Mutations in a minibinder against an archaeal 5-formyltetrahydrofolate cyclo-ligase

The target was an archaeal 5-formyltetrahydrofolate cyclo-ligase, with this sequence: MQQRLFHSSWYQDAHTILFYVSYNNEVHTHTMIQESLLQMKTVIVPKTDTQNKTLILSELSSWDDLYPGAYTILEPRDNRLRVIPFSQIDLCIIPGVVFDCKGNRVGYGGGYYDKLLKTRCHAHRIGLAFELQIVNSIPTETHDIQVEKIITEERTIECS

The starting binder had this sequence: MDYKEIMAAYAKEFSRRFGGSPYHFDVMQFFHDLILEVSSEKTLNRAFADPKFRALFGKLSDEEQQFLTNAYNRLLAWFRANR

Folding the sequences together gives this model.
């Protein structure tokens, strides 16, 4: 998956990239994040604000600034937050429970990514998934935000 | 409808109905585990019997518990019909 992402024109042209920090059995992003930092990309990672039910978007200066938060998900330390607006993000690497080939997905967090993505549409949207997570169809609503590409261990799906 | 599409439909409906649940994230993680791990009646039963899941299930509301029970029964019926 990493080579498919890094050889894509969307990754190569992006300066500011939002990565989810993988947890449990998700497609692993830890090496992708560390390599993106070495390639001098501006890497943005989310921190969940459980009290306000929002995502805080923070620039990550070093992998070592991450620590286990609630549920052992790695997130930026409070004293290392550099909050940035979503409008600065060129490319979003988006998680999901399932995807279909039209770019529909079921997410984890009650629409946090859908709400975030609706505020600005210029950022490219790539989902990372195992082939096992690809289904024929997902019920959609008219306001759901789709991913534009899905990268799996086997292929890149161009969503239409 | 294939069993993976059934799981996807239940995951989406849970997210729609119970997005305000304090356990929403944990249940969506369980659906993620189902999609990756379940391919038979045996693996379905293993997933729903898992002690980590049973602990979560016990914390859920009656409506959330009934929803997940309905998902289990629908998947069980599918696997039995498609042996």

All structures and outcomes described here were computed, and none was measured in an experiment.

The first variant was D26W+L36K, both in the binder's second helix. Asp26 had no steady partner, while Leu36 rested against target Gln133. In this binder, the pair greatly reduced predicted binding. Trp26 reached target Tyr23 and Tyr71, and Lys36 lay against target Phe130 and hydrogen-bonded to the backbone of Asn25. Burying a charge in place of leucine may have outweighed these contacts, although neither mutation was tested alone.

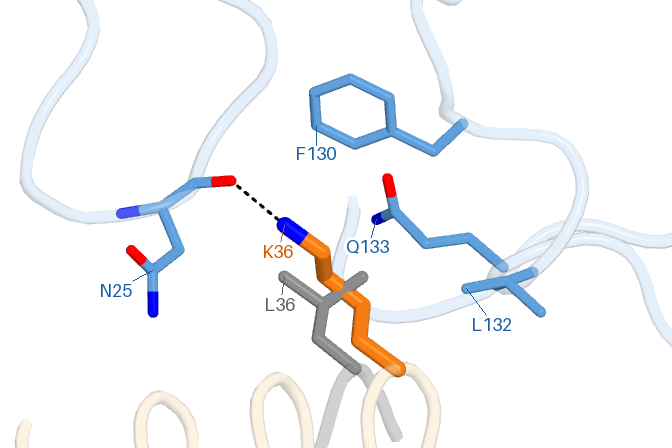
L36K is shown with the old side chain in gray, the new one in orange, and target Asn25, Phe130, Leu132 and Gln133 in blue. These views use one predicted model apiece and draw its polar contacts as dashes; some don't hold up in repeat predictions, and the text doesn't count them.

I35R replaced the neighboring Ile35, which also leaned on target Gln133. Its predicted effect on binding, judged against the parent (the best design so far), was a large reduction. No reliable bound arrangement emerged, so contacts could not explain the loss, but a long, charged arginine plausibly fitted poorly where a compact nonpolar group had been.

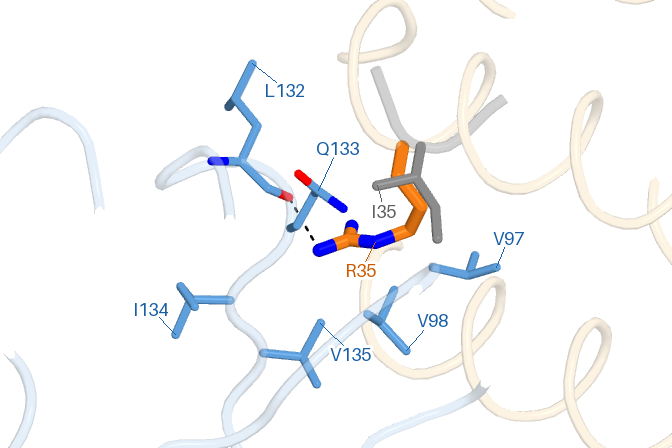
I35R is shown with target Val97, Val98, Leu132 and Gln133.

Next came I35D, which exchanged the same isoleucine beside target Gln133 for a short acid. It worsened predicted binding severely, again without a dependable model of the complex. Since both charges fared badly, the position probably needed nonpolar surface.

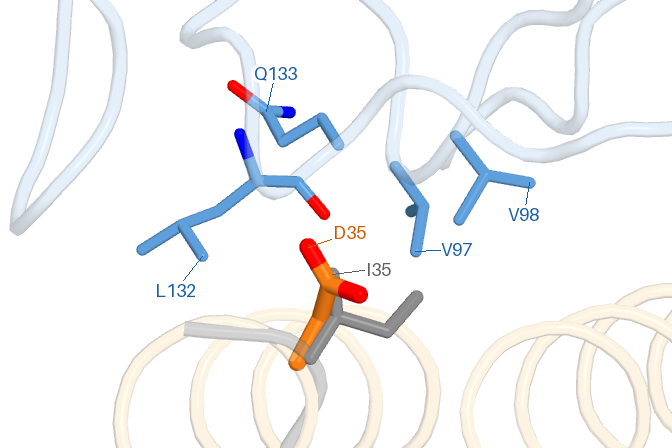
I35D is overlaid on the parent's pose beside target Val97, Val98, Leu132 and Gln133.

S15Y+H24L altered two helices. Ser15, in the first, only grazed target Gly110, while His24, in the second, lay over target Gly109 and hydrogen-bonded to the backbone of Tyr108. With both mutations in the binder, predicted affinity fell. Tyr15 covered target Gly107 and Gly109 and hydrogen-bonded to Asp114 and the backbone of Gly111, while Leu24 kept only the contact with target Gly109. The added contacts did not explain the decline, and neither mutation could be singled out.

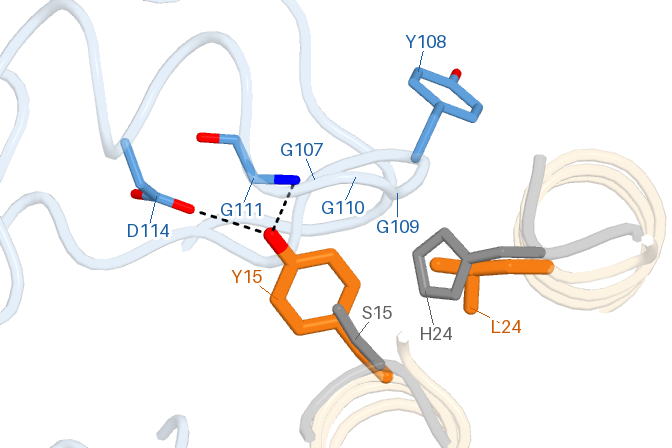
S15Y+H24L is shown with target Gly107 through Gly111 and Asp114.

K4W+E5N changed the start of the first helix. Lys4 had hydrogen-bonded to the backbone of target Leu132, and Glu5 to target Asn136 and the backbone of Ser137. The computed verdict was greatly reduced binding. The variant could not be placed reliably on the target, perhaps because two polar anchors had been disturbed at once.

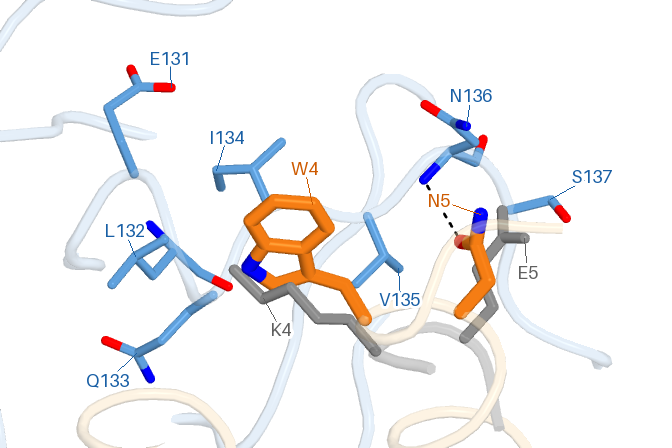
K4W+E5N is shown with target Glu131 through Ser137.

L36S put a small polar residue in place of the leucine against target Gln133. The variant's predicted affinity was lower than the parent's. Ser36 merely brushed target Leu132, and binder Ile35 lost its contact with target Gln133, although binder Met28 gained one with target Val97. Serine was probably too small and polar to sustain the local packing.

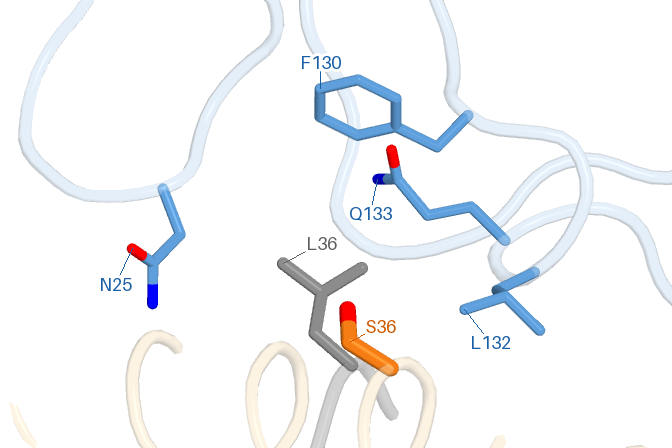
L36S is shown with target Asn25, Phe130, Leu132 and Gln133.

M28I replaced a second-helix methionine that lay against target Tyr108. In this binder, it reduced predicted binding. Ile28 still touched that tyrosine, but binder His32 no longer packed against it. Isoleucine branches close to the backbone and may have been harder to accommodate than flexible methionine.

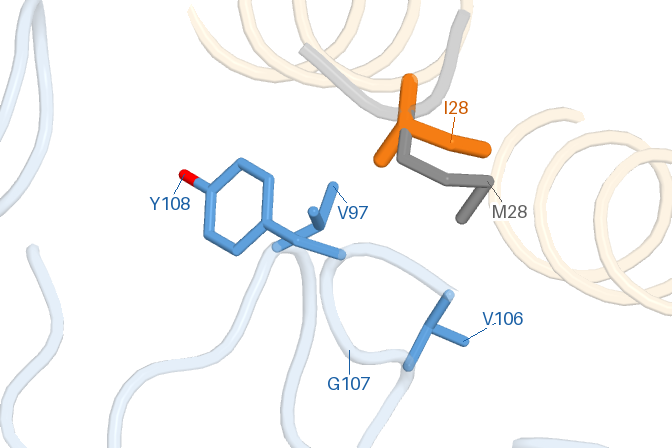
M28I is shown with target Val97, Val106, Gly107 and Tyr108.

M28A trimmed the same side chain beside target Tyr108 to a methyl group. Its computed effect was about neutral, and it was not kept. Ala28 retained the tyrosine contact, and binder His32 again lost its packing there. That shared loss therefore could not by itself explain the isoleucine result, which more likely reflected shape.

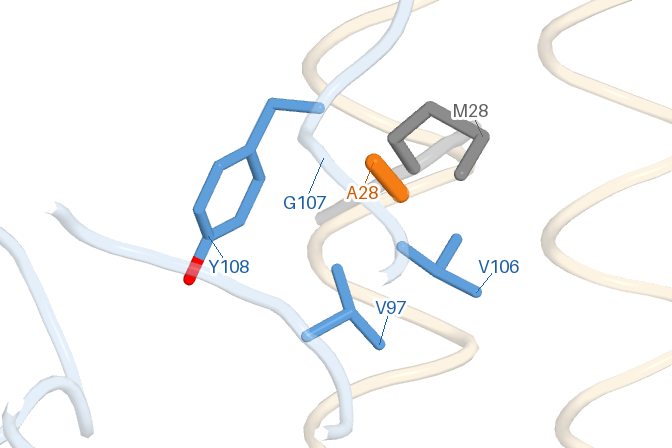
M28A is shown with target Val97, Val106, Gly107 and Tyr108.

F25Y added a hydroxyl to a second-helix ring nestled among target Tyr23, Ile73 and Tyr108. It tended to leave predicted binding alone, and the parent was retained. Tyr25 kept those partners and added target Tyr71. Elsewhere, binder Lys4 and Met28 picked up target Val135 and Val97, respectively, while binder Gln29 lost target Tyr23. Either aromatic ring apparently served.

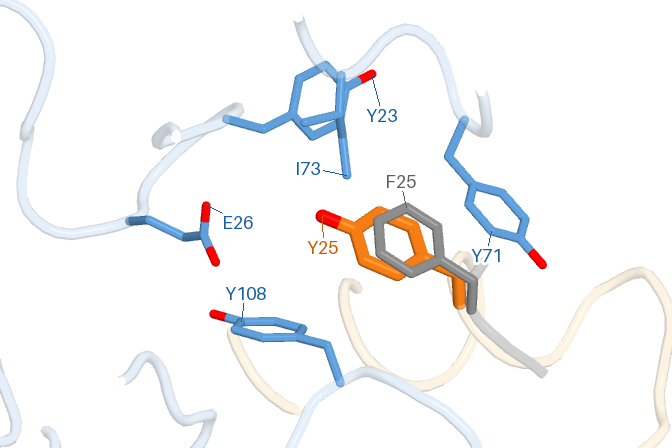
F25Y is shown with target Tyr23, Tyr71, Ile73 and Tyr108.

E5D shortened the first-helix acid that bonded to target Asn136 and the backbone of Ser137. With this mutation in place, predicted affinity rose, and the variant became the parent. Asp5 preserved those interactions and added a hydrogen bond to the backbone of target Asn136, while binder His32 gained one to target Asn25. The shorter side chain probably fitted this loop more closely and had less flexibility to lose on binding.

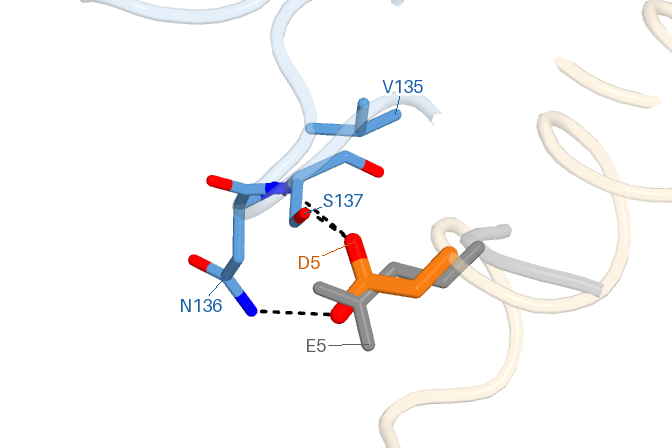
E5D is shown with target Val135, Asn136 and Ser137.

H24V removed the histidine that covered target Gly109 and bonded to the backbone of Tyr108. The computed verdict was improved binding, and H24V was carried forward with E5D. Val24 only skimmed those two residues, so its contacts did not explain the gain. Possibly the histidine's hydrogen bond had not repaid the cost of stripping water from its polar ring.

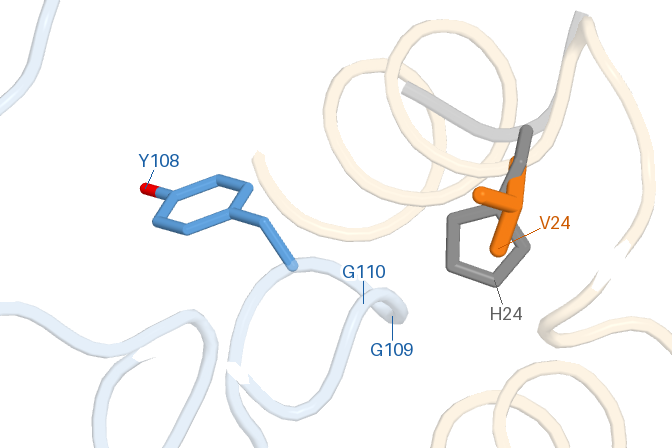
H24V is shown with target Tyr108, Gly109 and Gly110.

E37F replaced a second-helix glutamate that scarcely reached target Asn25. The variant's predicted affinity was about the same as the parent's, and it was set aside. Phe37 settled against that asparagine, while binder Leu36 lost contact with target Leu132. The two changes may have offset each other.

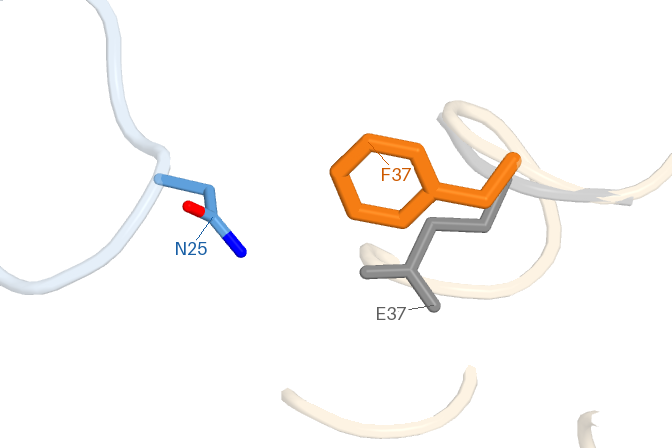
E37F is shown with target Asn25.

L36P replaced a leucine that, in the current parent, contacted target Asn25, Phe130, Leu132 and Gln133. In this binder, it sharply reduced predicted binding. Pro36 retained only target Leu132, and binder Ile35 parted from target Gln133, although binder Lys12 gained a hydrogen bond to the backbone of target Pro139. Proline lacks the amide hydrogen that a helix uses, so it probably distorted the backbone besides removing leucine's packing.

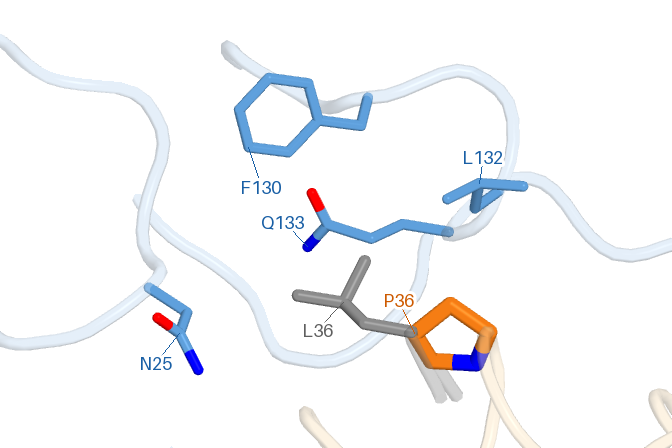
L36P is shown with target Asn25, Phe130, Leu132 and Gln133.

F25I removed the ring that now sat among target Tyr23, Tyr71, Ile73 and Tyr108. Its predicted effect on binding, judged against the parent, was a reduction. Ile25 made only glancing contact with target Tyr71 and Tyr108. Together with the tolerance of tyrosine, this suggested that the cluster called for a broad aromatic ring and that nonpolar character alone was insufficient.

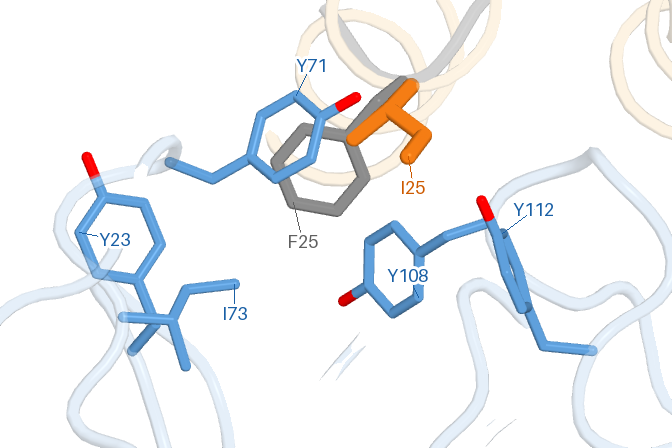
F25I is shown with target Tyr23, Tyr71, Ile73 and Tyr108.

H32L+E37F combined two second-helix mutations. His32 had hydrogen-bonded to target Asn25 and Gln133 and packed against Asn25 and Val97, while binder Glu37 hardly touched target Asn25. The pair improved predicted binding, and both entered the parent. Leu32 fitted against target Glu26, Val97 and Gln133, and Phe37 against target Asn25. Because E37F alone had been neutral in the same parent, the gain probably required Leu32, either by itself or in cooperation with Phe37. Nonpolar packing may have suited this site better than histidine's hydrogen bonds.

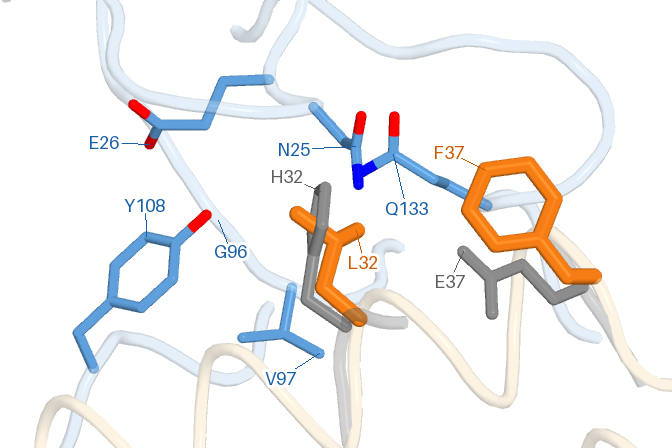
H32L+E37F is shown with target Asn25, Glu26, Val97 and Gln133.

D26E lengthened binder Asp26, which had no lasting contact with the target. With this mutation in place, predicted affinity held, and the parent stayed as it was. The glutamate found no steady partner either, as would be expected of a position outside the main interface.

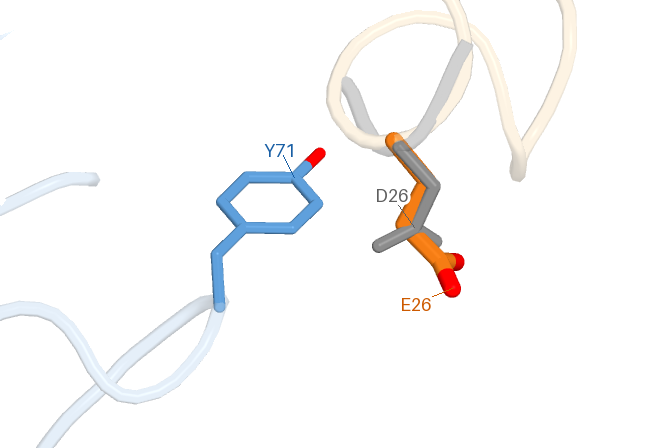
D26E is shown with target Tyr71.

A9S added a hydroxyl to a first-helix alanine resting on target Pro139. The computed verdict was essentially unchanged binding, and alanine was kept. Ser9 touched the proline only lightly, which suggested that this small contact contributed little.

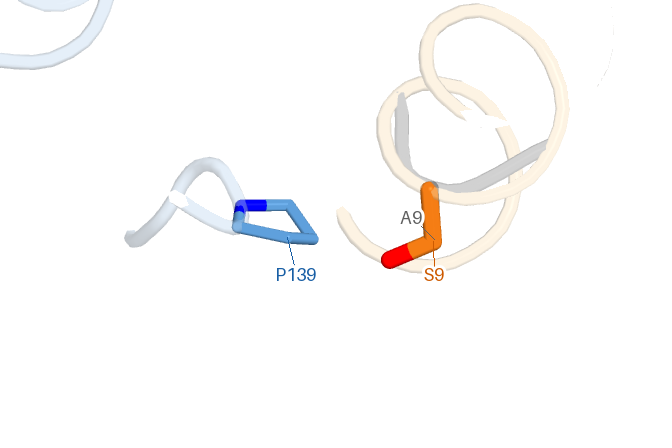
A9S is shown with target Pro139.

A8Y+I35Q changed two residues that shared target Val98. Ala8, in the first helix, also touched target Val135, and Ile35, in the second, target Gln133. The variant's predicted affinity was far lower than the parent's. Tyr8 kept both valine contacts and bonded to the backbone of target Ser137, while Gln35 kept target Val98 and bonded to the backbone of Leu132. Binder Lys12 gained a salt bridge to target Glu141, but binder Lys4 and Asp5 lost their hydrogen bonds to target Leu132 and Asn136. The bulky tyrosine may have displaced the first helix, and glutamine may have been too polar for position 35, but their effects were not separated.

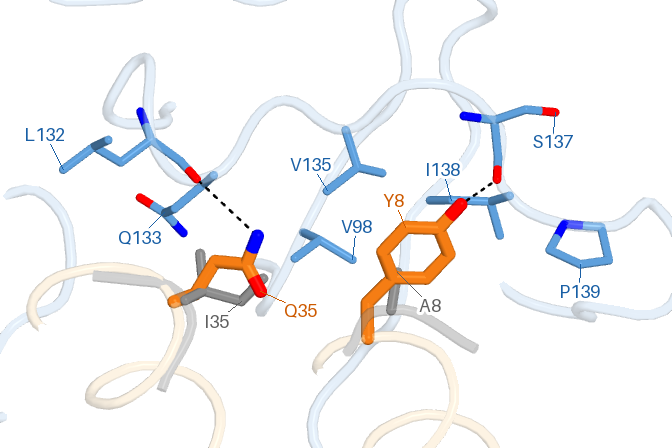
A8Y+I35Q is shown with target Val98, Leu132, Gln133, Val135 and Ser137.

The best design overall carried E5D+H24V+H32L+E37F and was predicted to bind far better than the start, with a confidently modelled interface. Its sequence was: MDYKDIMAAYAKEFSRRFGGSPYVFDVMQFFLDLILFVSSEKTLNRAFADPKFRALFGKLSDEEQQFLTNAYNRLLAWFRANR

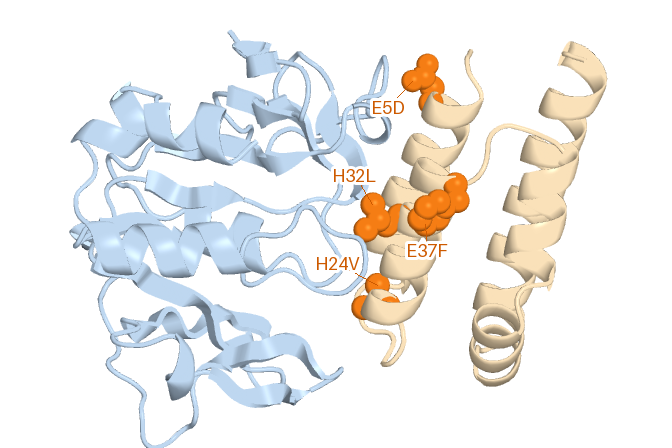
The whole final complex is shown with the target in pale blue, the binder in pale orange, and the side chains that differ from the start as orange spheres.

The predictions favored a largely nonpolar face on the binder's second helix. It comprised an aromatic ring at position 25 among target Tyr23, Tyr71, Ile73 and Tyr108, leucine at 32 against target Val97 (tested only with Phe37), isoleucine at 35 against target Val98 and Gln133, and leucine at 36 against target Phe130 and Gln133. Valine was preferred to histidine at 24, and methionine or alanine to isoleucine at 28. On the first helix, they favored aspartate at 5, hydrogen-bonded to target Asn136 and Ser137. The best model also retained binder Lys4 at the backbone of target Leu132, a small Ala8 against target Val98 and Val135, Lys12 paired with target Asp144, Gln29 against target Tyr23 and Tyr108, and Asp33 bonded to target Asn25, though none of these was varied alone.

Single mutations at binder positions 9, 26 and 37 made little predicted difference. The predictions disfavored charge at 35, serine or proline at 36 and loss of the ring at 25. On the weaker evidence of paired mutations, they also cautioned against lysine at 36 and large aromatic residues at 4, 8 and 15, even where these brought new contacts.